# Side-chain replacements in a nanobody against a MORN repeat variant

The nanobody covered a surface of strands, loops and short helices on its target, a MORN repeat variant from Eubacteriales. CDR3 ran alongside the target's C-terminal strand, while CDR1, CDR2 and the framework met a nearby strand and the start of a helix.

Target sequence: MPWKKGRIEFDDGSVYPAEILLREDGKVWNTKIYKDGKIINEFNPYDFANKLGKKVEDIYPYKYHID

Starting nanobody: EVQLVESGGGLVQAGGSLRLFCAASGFKSSYGIMAWLRQAPGKRREWVADINVAGTTYYADSVKDRFTISRDNAKNTVSLQMNSLKPEDTAIYFCARFSFGDLDEDTGSGEMYLYWGQGTQVTVSS

Predicted structure:
């Protein structure tokens, strides 16, 4: 599955380098964020938010951008 | 129109069981994570359990081994079997869905959304 380079922007204005997983049907299926030299995967939304130091209700909706 | 409708809440004695049910409609894709959250009086809403499209589950420690989340992708439904209920489980239970919006191919941009139902009350008496 091709991961595309890009970024994710949260409503508080923070922006992180990211990769966006595009499926063969053109739908986005998942994301991962690079923060402080670590990879944070969005497999569980609450774990994802917690590792970012945020609450889930504060990070959705978020914007993703593919380079 | 997207819609999430919870049902199955009620009054039950401690040690009892309930099964919550959530019907999702109006979503363009079956891809997405579905979840149960709860909010007790005077407390913040907390995560209870979630399940991805492949059926992989995650649980809060406080409900582990007592609650079971399951999903029917063909019917766009999710359920929560709650066993060995305790008064501390008293809350409004919300169904939630995390879903990607359509990618704009011209800009390469899109959004990831969180949708909520209206909730169903679960009350566990001692």
């Amino acid at each position: 599955m091709p991961w595309k380079k890009g970024r994710i922007e949260f409503d508080d204005g923070s922006v992180y380098p990211a990769e966006i997983l595009l499926r063969e049907d053109g739908k986005v299926w998942n994301t991962k964020i690079y923060k402080d030299g670590k990879i944070i995967n969005e497999f569980n939304p609450y774990d994802f938010a917690n590792k970012l130091g945020k609450k889930v209700e504060d990070i959705y909706p978020y914007k993703y951008h593919i380079d | 129109e997207v819609q999430l409708v919870e049902s199955g809440g009620g009054l039950v004695q401690a040690g009892g069981s309930l099964r919550l049910f959530c019907a999702a409609s109006g979503f363009k894709s079956s891809y997405g994570i579905m979840a149960w959250l709860r909010q007790a009086p005077g407390k913040r809403r907390e995560w209870v359990a979630d399940i991805n499209v492949a059926g992989t589950t995650y649980y809060a420690d406080s409900v582990k081994d007592r609650f079971t989340i399951s999903r029917d992708n063909a019917k766009n439904t999710v359920s929560l079997q709650m066993n060995s209920l305790k008064p501390e489980d008293t809350a409004i239970y919300f169904c939630a869905r995390f879903s990607f919006g359509d990618l704009d191919e011209d800009t390469g941009s899109g959004e990831m959304y969180l949708y909520w139902g209206q909730g169903t009350q679960v009350t566990v008496s001692s």

All structures and shifts in binding were computed predictions, and none was checked by experiment. Numbering is sequential along each chain and follows no antibody scheme. Each step made one or more replacements in the best nanobody so far, called the parent sequence, and was judged against it.

## Step 1: F100E

F100 in CDR3 lay against target V28, W29, N30, T31 and Y64. The glutamate variant performed about level with the parent sequence in silico and was not kept. E100 touched only target K27, and binder G101 lost its hydrogen bond to target Y64. The contacts did not explain why these losses cost so little.

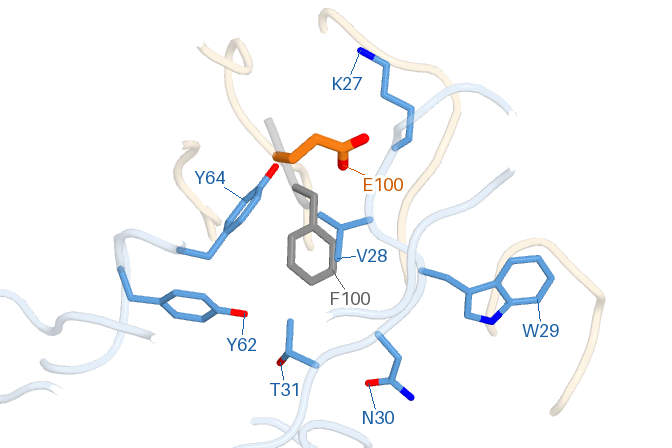
F100E, with the old side chain in gray, the new one in orange, and target residues including K27, W29 and Y64 in blue. The close-ups each come from a single predicted structure, whose polar contacts are dashed; a bond that most other predictions lack is treated as absent in the text.

## Step 2: V53Y and G110Y

V53 in CDR2 rested on target W29, and G110 in CDR3 formed a backbone-to-backbone hydrogen bond with target Y64. The calculation disfavored the pair. No reliable binding arrangement emerged, and either added ring could have crowded the interface.

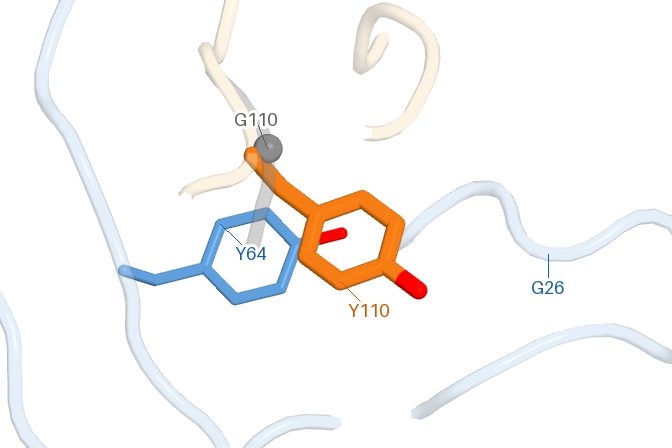
G110Y beside target G26 and Y64.

## Step 3: G108N and G110P

These CDR3 glycines paired with the target backbone, G108 at I66 and G110 at Y64. The variant underperformed in silico and could not be placed with confidence. Proline lacks an amide hydrogen and may have broken the pairing, although N108 could also have contributed.

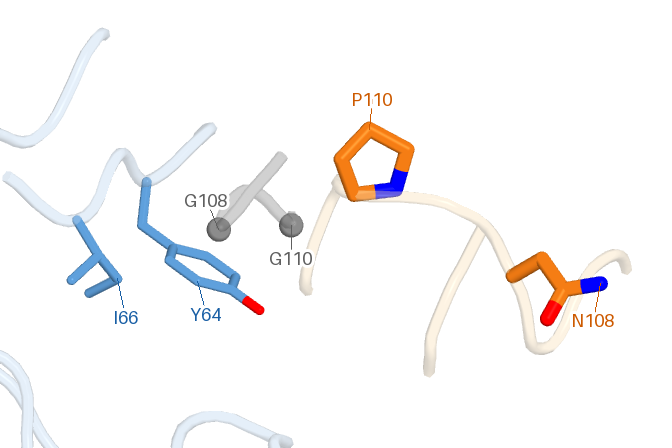
G108N and G110P with target Y64 and I66.

## Step 4: G110V and L114G

G110 bonded to the backbone of target Y64, while L114, later in CDR3, leaned on target Y60. These replacements were disfavored by the calculation. The modelled complex was uncertain; both the branched valine and the loss of leucine's hydrophobic surface were plausible causes.

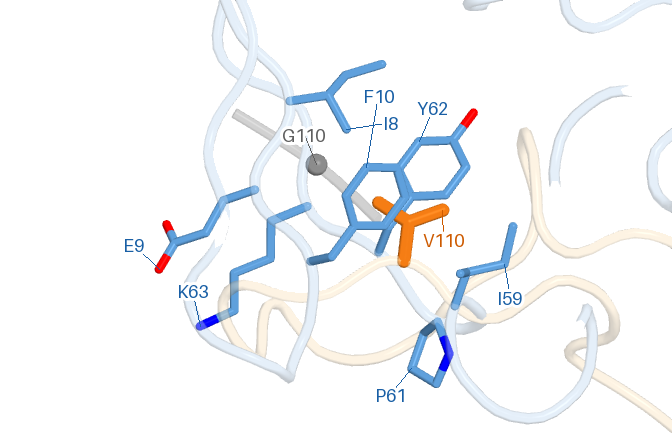
G110V, overlaid on the parent's pose, near target P61, Y62 and K63.

## Step 5: D50M and G110E

D50 in CDR2 hydrogen-bonded to target N44, and G110 to the backbone of target Y64. In silico, the variant underperformed the parent sequence, and its position on the target was unresolved. Methionine probably could not reproduce the aspartate's bond, but its effect was inseparable from that of E110.

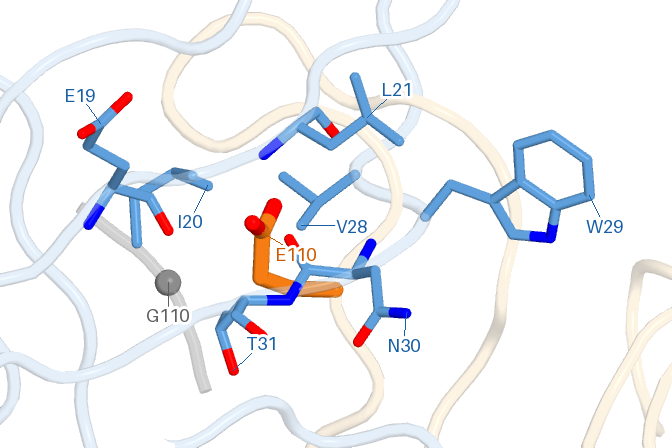
G110E, superimposed on the parent's pose, with target V28, W29, N30 and T31.

## Step 6: G101I, G110A and M112I

Both CDR3 glycines bonded through their backbones to target Y64. Binder M112 lay against target Y60 and Y62 and paired with the latter's backbone. The calculation disfavored this combination and gave no dependable contacts. Side chains in place of the glycines, or branching at 112, may have distorted the loop.

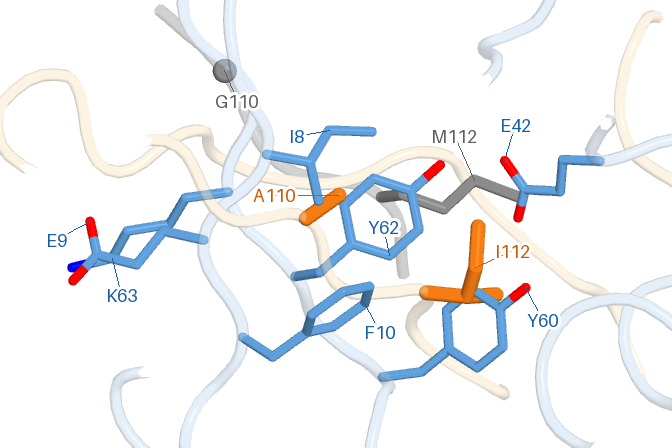
M112I and G110A, laid onto the parent's pose, near target Y60, Y62 and K63.

## Step 7: S109F and G110S

In CDR3, S109 hydrogen-bonded to target H65, next to the backbone link between G110 and target Y64. The double replacement underperformed in silico. No trustworthy complex was obtained; even serine may have been too large at 110, though F109 could have shared responsibility.

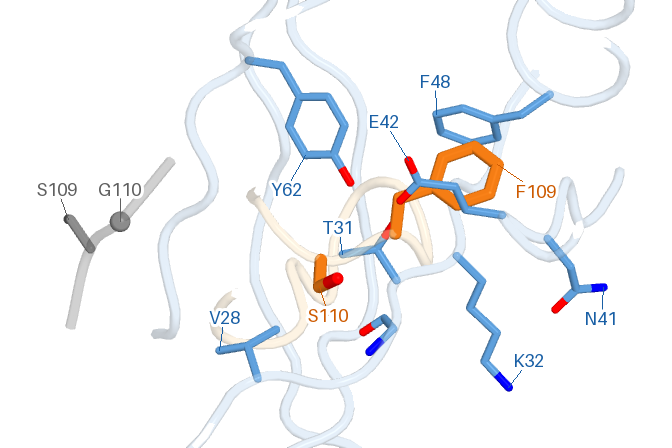
S109F and G110S, overlaid on the parent's pose, with target N30, T31, E42 and Y62.

## Step 8: G110R

G110, the backbone partner of target Y64, was replaced alone. Arginine was disfavored by the calculation, leaving the starting nanobody as the parent sequence. This single change sufficed to make the binding geometry uncertain. Together with the earlier variants, it suggested that strand pairing required glycine's small size or backbone freedom.

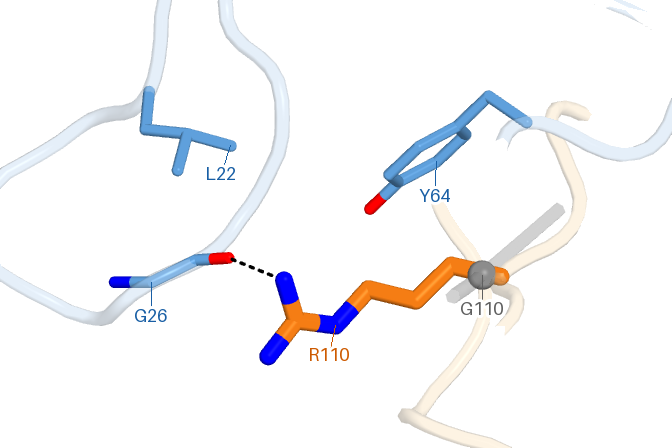
G110R near target L22, G26 and Y64.

## Step 9: F100Q and G110H

F100 covered target V28 through T31 and Y64, whose backbone bonded to binder G110. The variant underperformed in silico and had no well-defined placement. Loss of the glycine could have accounted for this, so little was learned about glutamine at 100.

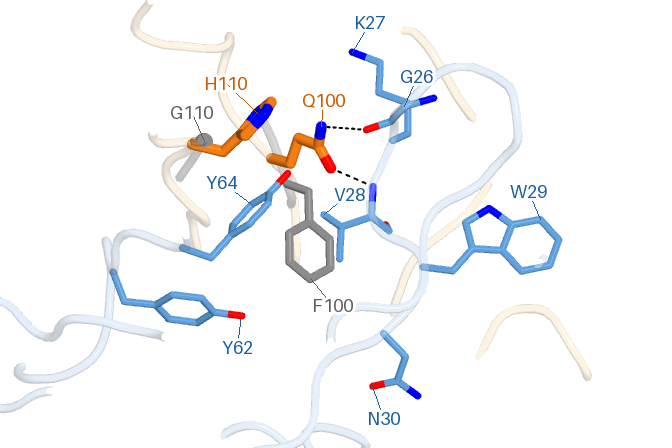
F100Q and G110H with target V28, W29, N30 and Y64.

## Step 10: M112A

M112 in CDR3 contacted target Y60 and Y62 and shared a backbone hydrogen bond with Y62. The alanine variant outperformed the parent sequence in silico and took its place. A112 kept both the bond and the packing with Y62. Binder I33 gained contact with target F43, while binder E111 lost target K63. A smaller side chain may have let the paired strands settle more comfortably.

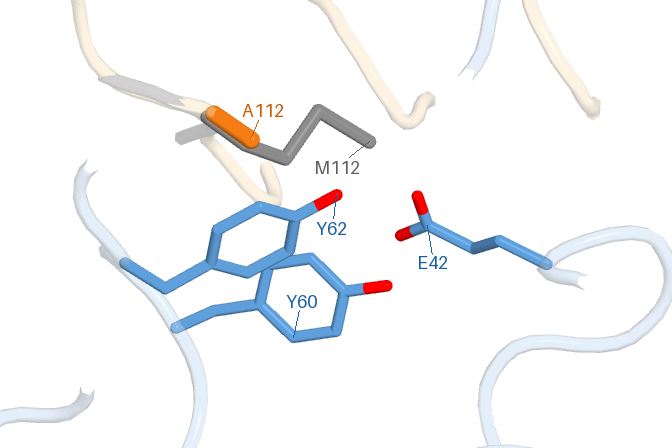
M112A beside target E42, Y60 and Y62.

## Step 11: Y58Q and L114V

Y58 in CDR2 rested against target N44, and L114 in CDR3 against target Y60. The calculation showed no clear preference, and the parent sequence stayed. Q58 only grazed N44, whereas V114 still reached Y60, now joined by binder A112. A shorter hydrophobic residue therefore seemed adequate at 114.

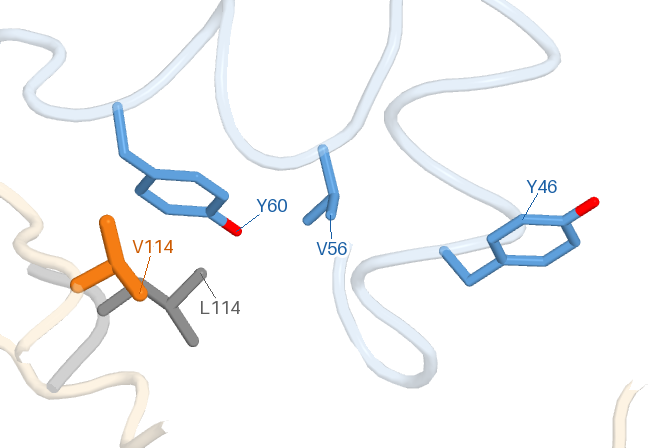
L114V with target Y46, V56 and Y60.

## Step 12: V53F, F100M and S109Y

V53 made only marginal contact with target W29, F100 spanned target V28 through T31 and Y64, and S109 hydrogen-bonded to target H65. Together, the replacements were disfavored by the calculation.

F53 packed against W29, and Y109 lay on H65 while bonding to target R7, but M100 retained only V28 and Y64. Reduced coverage at 100 or the lost bond to H65 may have outweighed the new contacts.

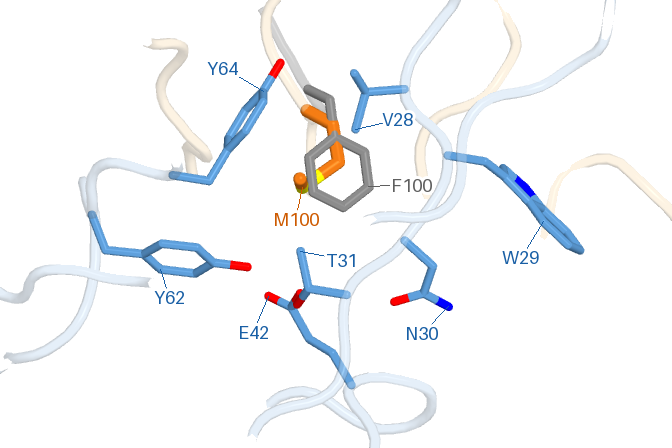
F100M among target V28, W29, E42 and Y64.

## Step 13: L103V

L103 in CDR3 touched target Y64 and I66. Valine was neither favored nor disfavored by the calculation and was not carried forward. V103 reached only Y64, and binder I33 lost target F43, suggesting that neither lost contact was critical.

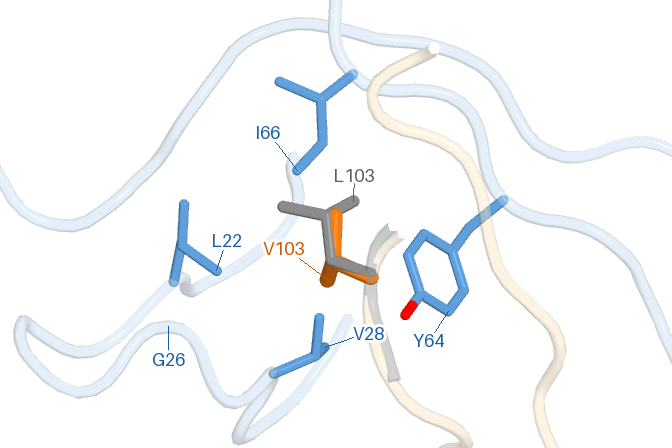
L103V near target L22, Y64 and I66.

## Step 14: T56R and F100R

T56 in CDR2 had no persistent target contact, while F100 lay across target V28 through T31 and Y64. The double arginine variant outperformed in silico and became the parent sequence.

R100 packed against target V28 and N30, hydrogen-bonded to N30 and the W29 backbone, and formed a salt bridge with target E42. R56 found no stable partner, but binder E111, A112 and W116 gained contacts with target K63, Y60 and E57, respectively. Pairing a long cationic side chain with E42 was a plausible explanation, although neither replacement was tested alone.

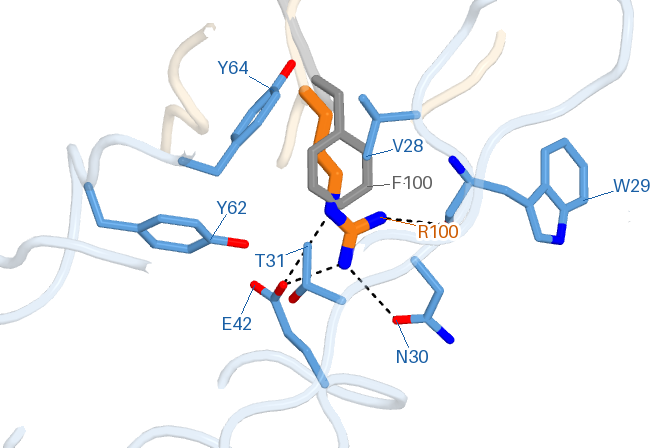
F100R with target V28, W29, N30 and E42.

## Step 15: A112F

A112 sat against target Y60 and Y62, paired with the Y62 backbone. Phenylalanine underperformed in silico by a wide margin. The nanobody could no longer be positioned reliably. Given that alanine had also been favored over methionine, the space beside these tyrosines was probably too tight for a rigid ring.

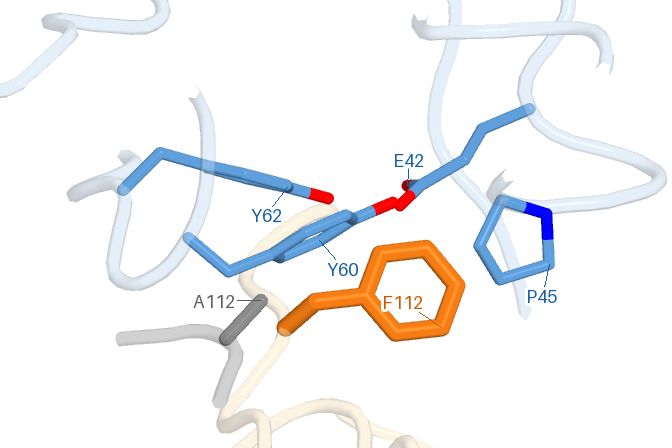
A112F, superimposed on the parent's pose, near target P45, Y60 and Y62.

## Step 16: S29D and L103V

S29 in CDR1 made no lasting target contact, and L103 now touched target L22 and I66. The calculation favored the pair, and both entered the parent sequence.

D29 likewise had no steady partner, while V103 packed against target Y64 and I66. Binder E111 gained a backbone hydrogen bond to Y64, and binder Y31 lost a hydrogen bond to target R23. Because L103V alone had been neutral in an earlier background, the gain may have involved D29 or the altered context; the contacts did not settle this.

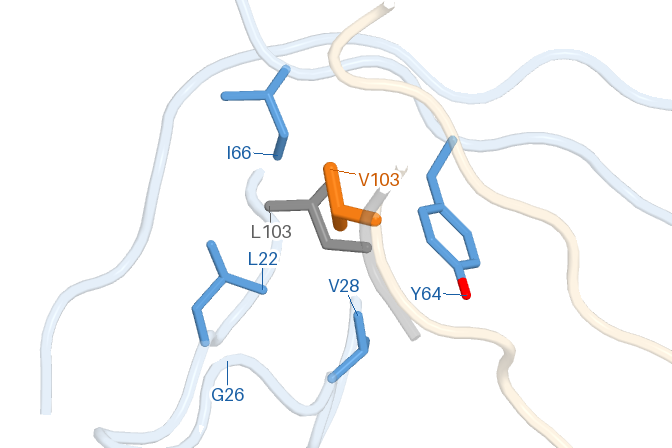
L103V beside target L22, V28, Y64 and I66.

## Step 17: Y31D, R100F and Y113T

Y31 in CDR1 lay on target K27 and W29, and Y113 in CDR3 on target P61. R100 touched target V28, bonded to the backbones of W29 and E42, and formed the E42 salt bridge. This variant underperformed the parent sequence in silico.

F100 restored broad packing without those polar bonds, D31 and T113 only brushed the target, and binder D102 lost its salt bridge with target K27. The loss of ion pairs, of tyrosine packing, or of both could have been responsible.

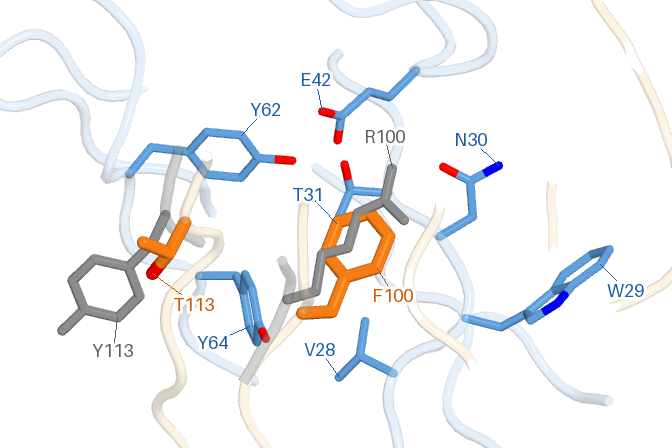
R100F and Y113T with target V28, W29, E42 and Y64.

## Step 18: Y58F, F98I and R100K

Y58 in CDR2 touched target N44, and F98 in CDR3 touched target P45, V56 and Y60. R100 engaged target V28, W29 and E42. The triple replacement was favored by the calculation and was kept.

F58 extended across target N44, Y46 and D47, while I98 retained P45 and Y60. K100 preserved the E42 salt bridge and packed against target V28, N30, T31 and Y64. Binder W47 gained contact with Y60 and a backbone hydrogen bond to target E57, and binder D50 gained contact with P45. Smaller side chains may have allowed a closer approach, but their individual effects were not resolved.

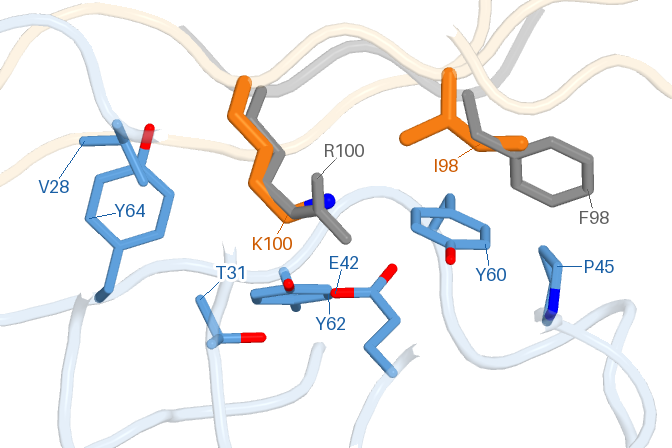
R100K and F98I among target V28, E42, P45, Y60 and Y64.

## The resulting design

The best design carried S29D, T56R, Y58F, F98I, F100K, L103V and M112A, and it far outperformed the starting nanobody in silico.

Final sequence: EVQLVESGGGLVQAGGSLRLFCAASGFKDSYGIMAWLRQAPGKRREWVADINVAGRTFYADSVKDRFTISRDNAKNTVSLQMNSLKPEDTAIYFCARISKGDVDEDTGSGEAYLYWGQGTQVTVSS

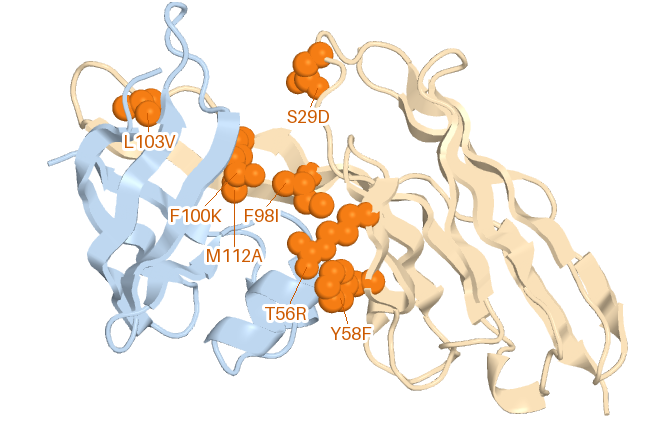
The whole final complex, with the target in pale blue, the binder in pale orange, and side chains that differ from the start as orange spheres.

## What the predictions favored for this target

The predictions favored a CDR3 whose backbone at 108, 110 and 112 paired with target I66, Y64 and Y62. Small residues suited this stretch: glycine at 110 and alanine at 112, the only replacement favored in isolation. At binder position 100, the favored combinations carried lysine or arginine, which could lie along target V28 and pair with E42, although glutamate had been tolerated in place of phenylalanine.

Around this core, hydrophobic binder residues W47, I98 and L114 covered target Y60, with W47 and I98 also on P45, while binder V103 met target Y64 and I66. Aromatic binder residues Y31 and F58 rested on target W29 and the N44 region. Binder D50, D102 and S109 supplied polar partners for target N44, K27 and H65, respectively.

The calculations argued most clearly against replacing G110 or placing a bulky residue at 112. They also disfavored the combination that removed the positive charge at 100 along with the tyrosines at 31 and 113.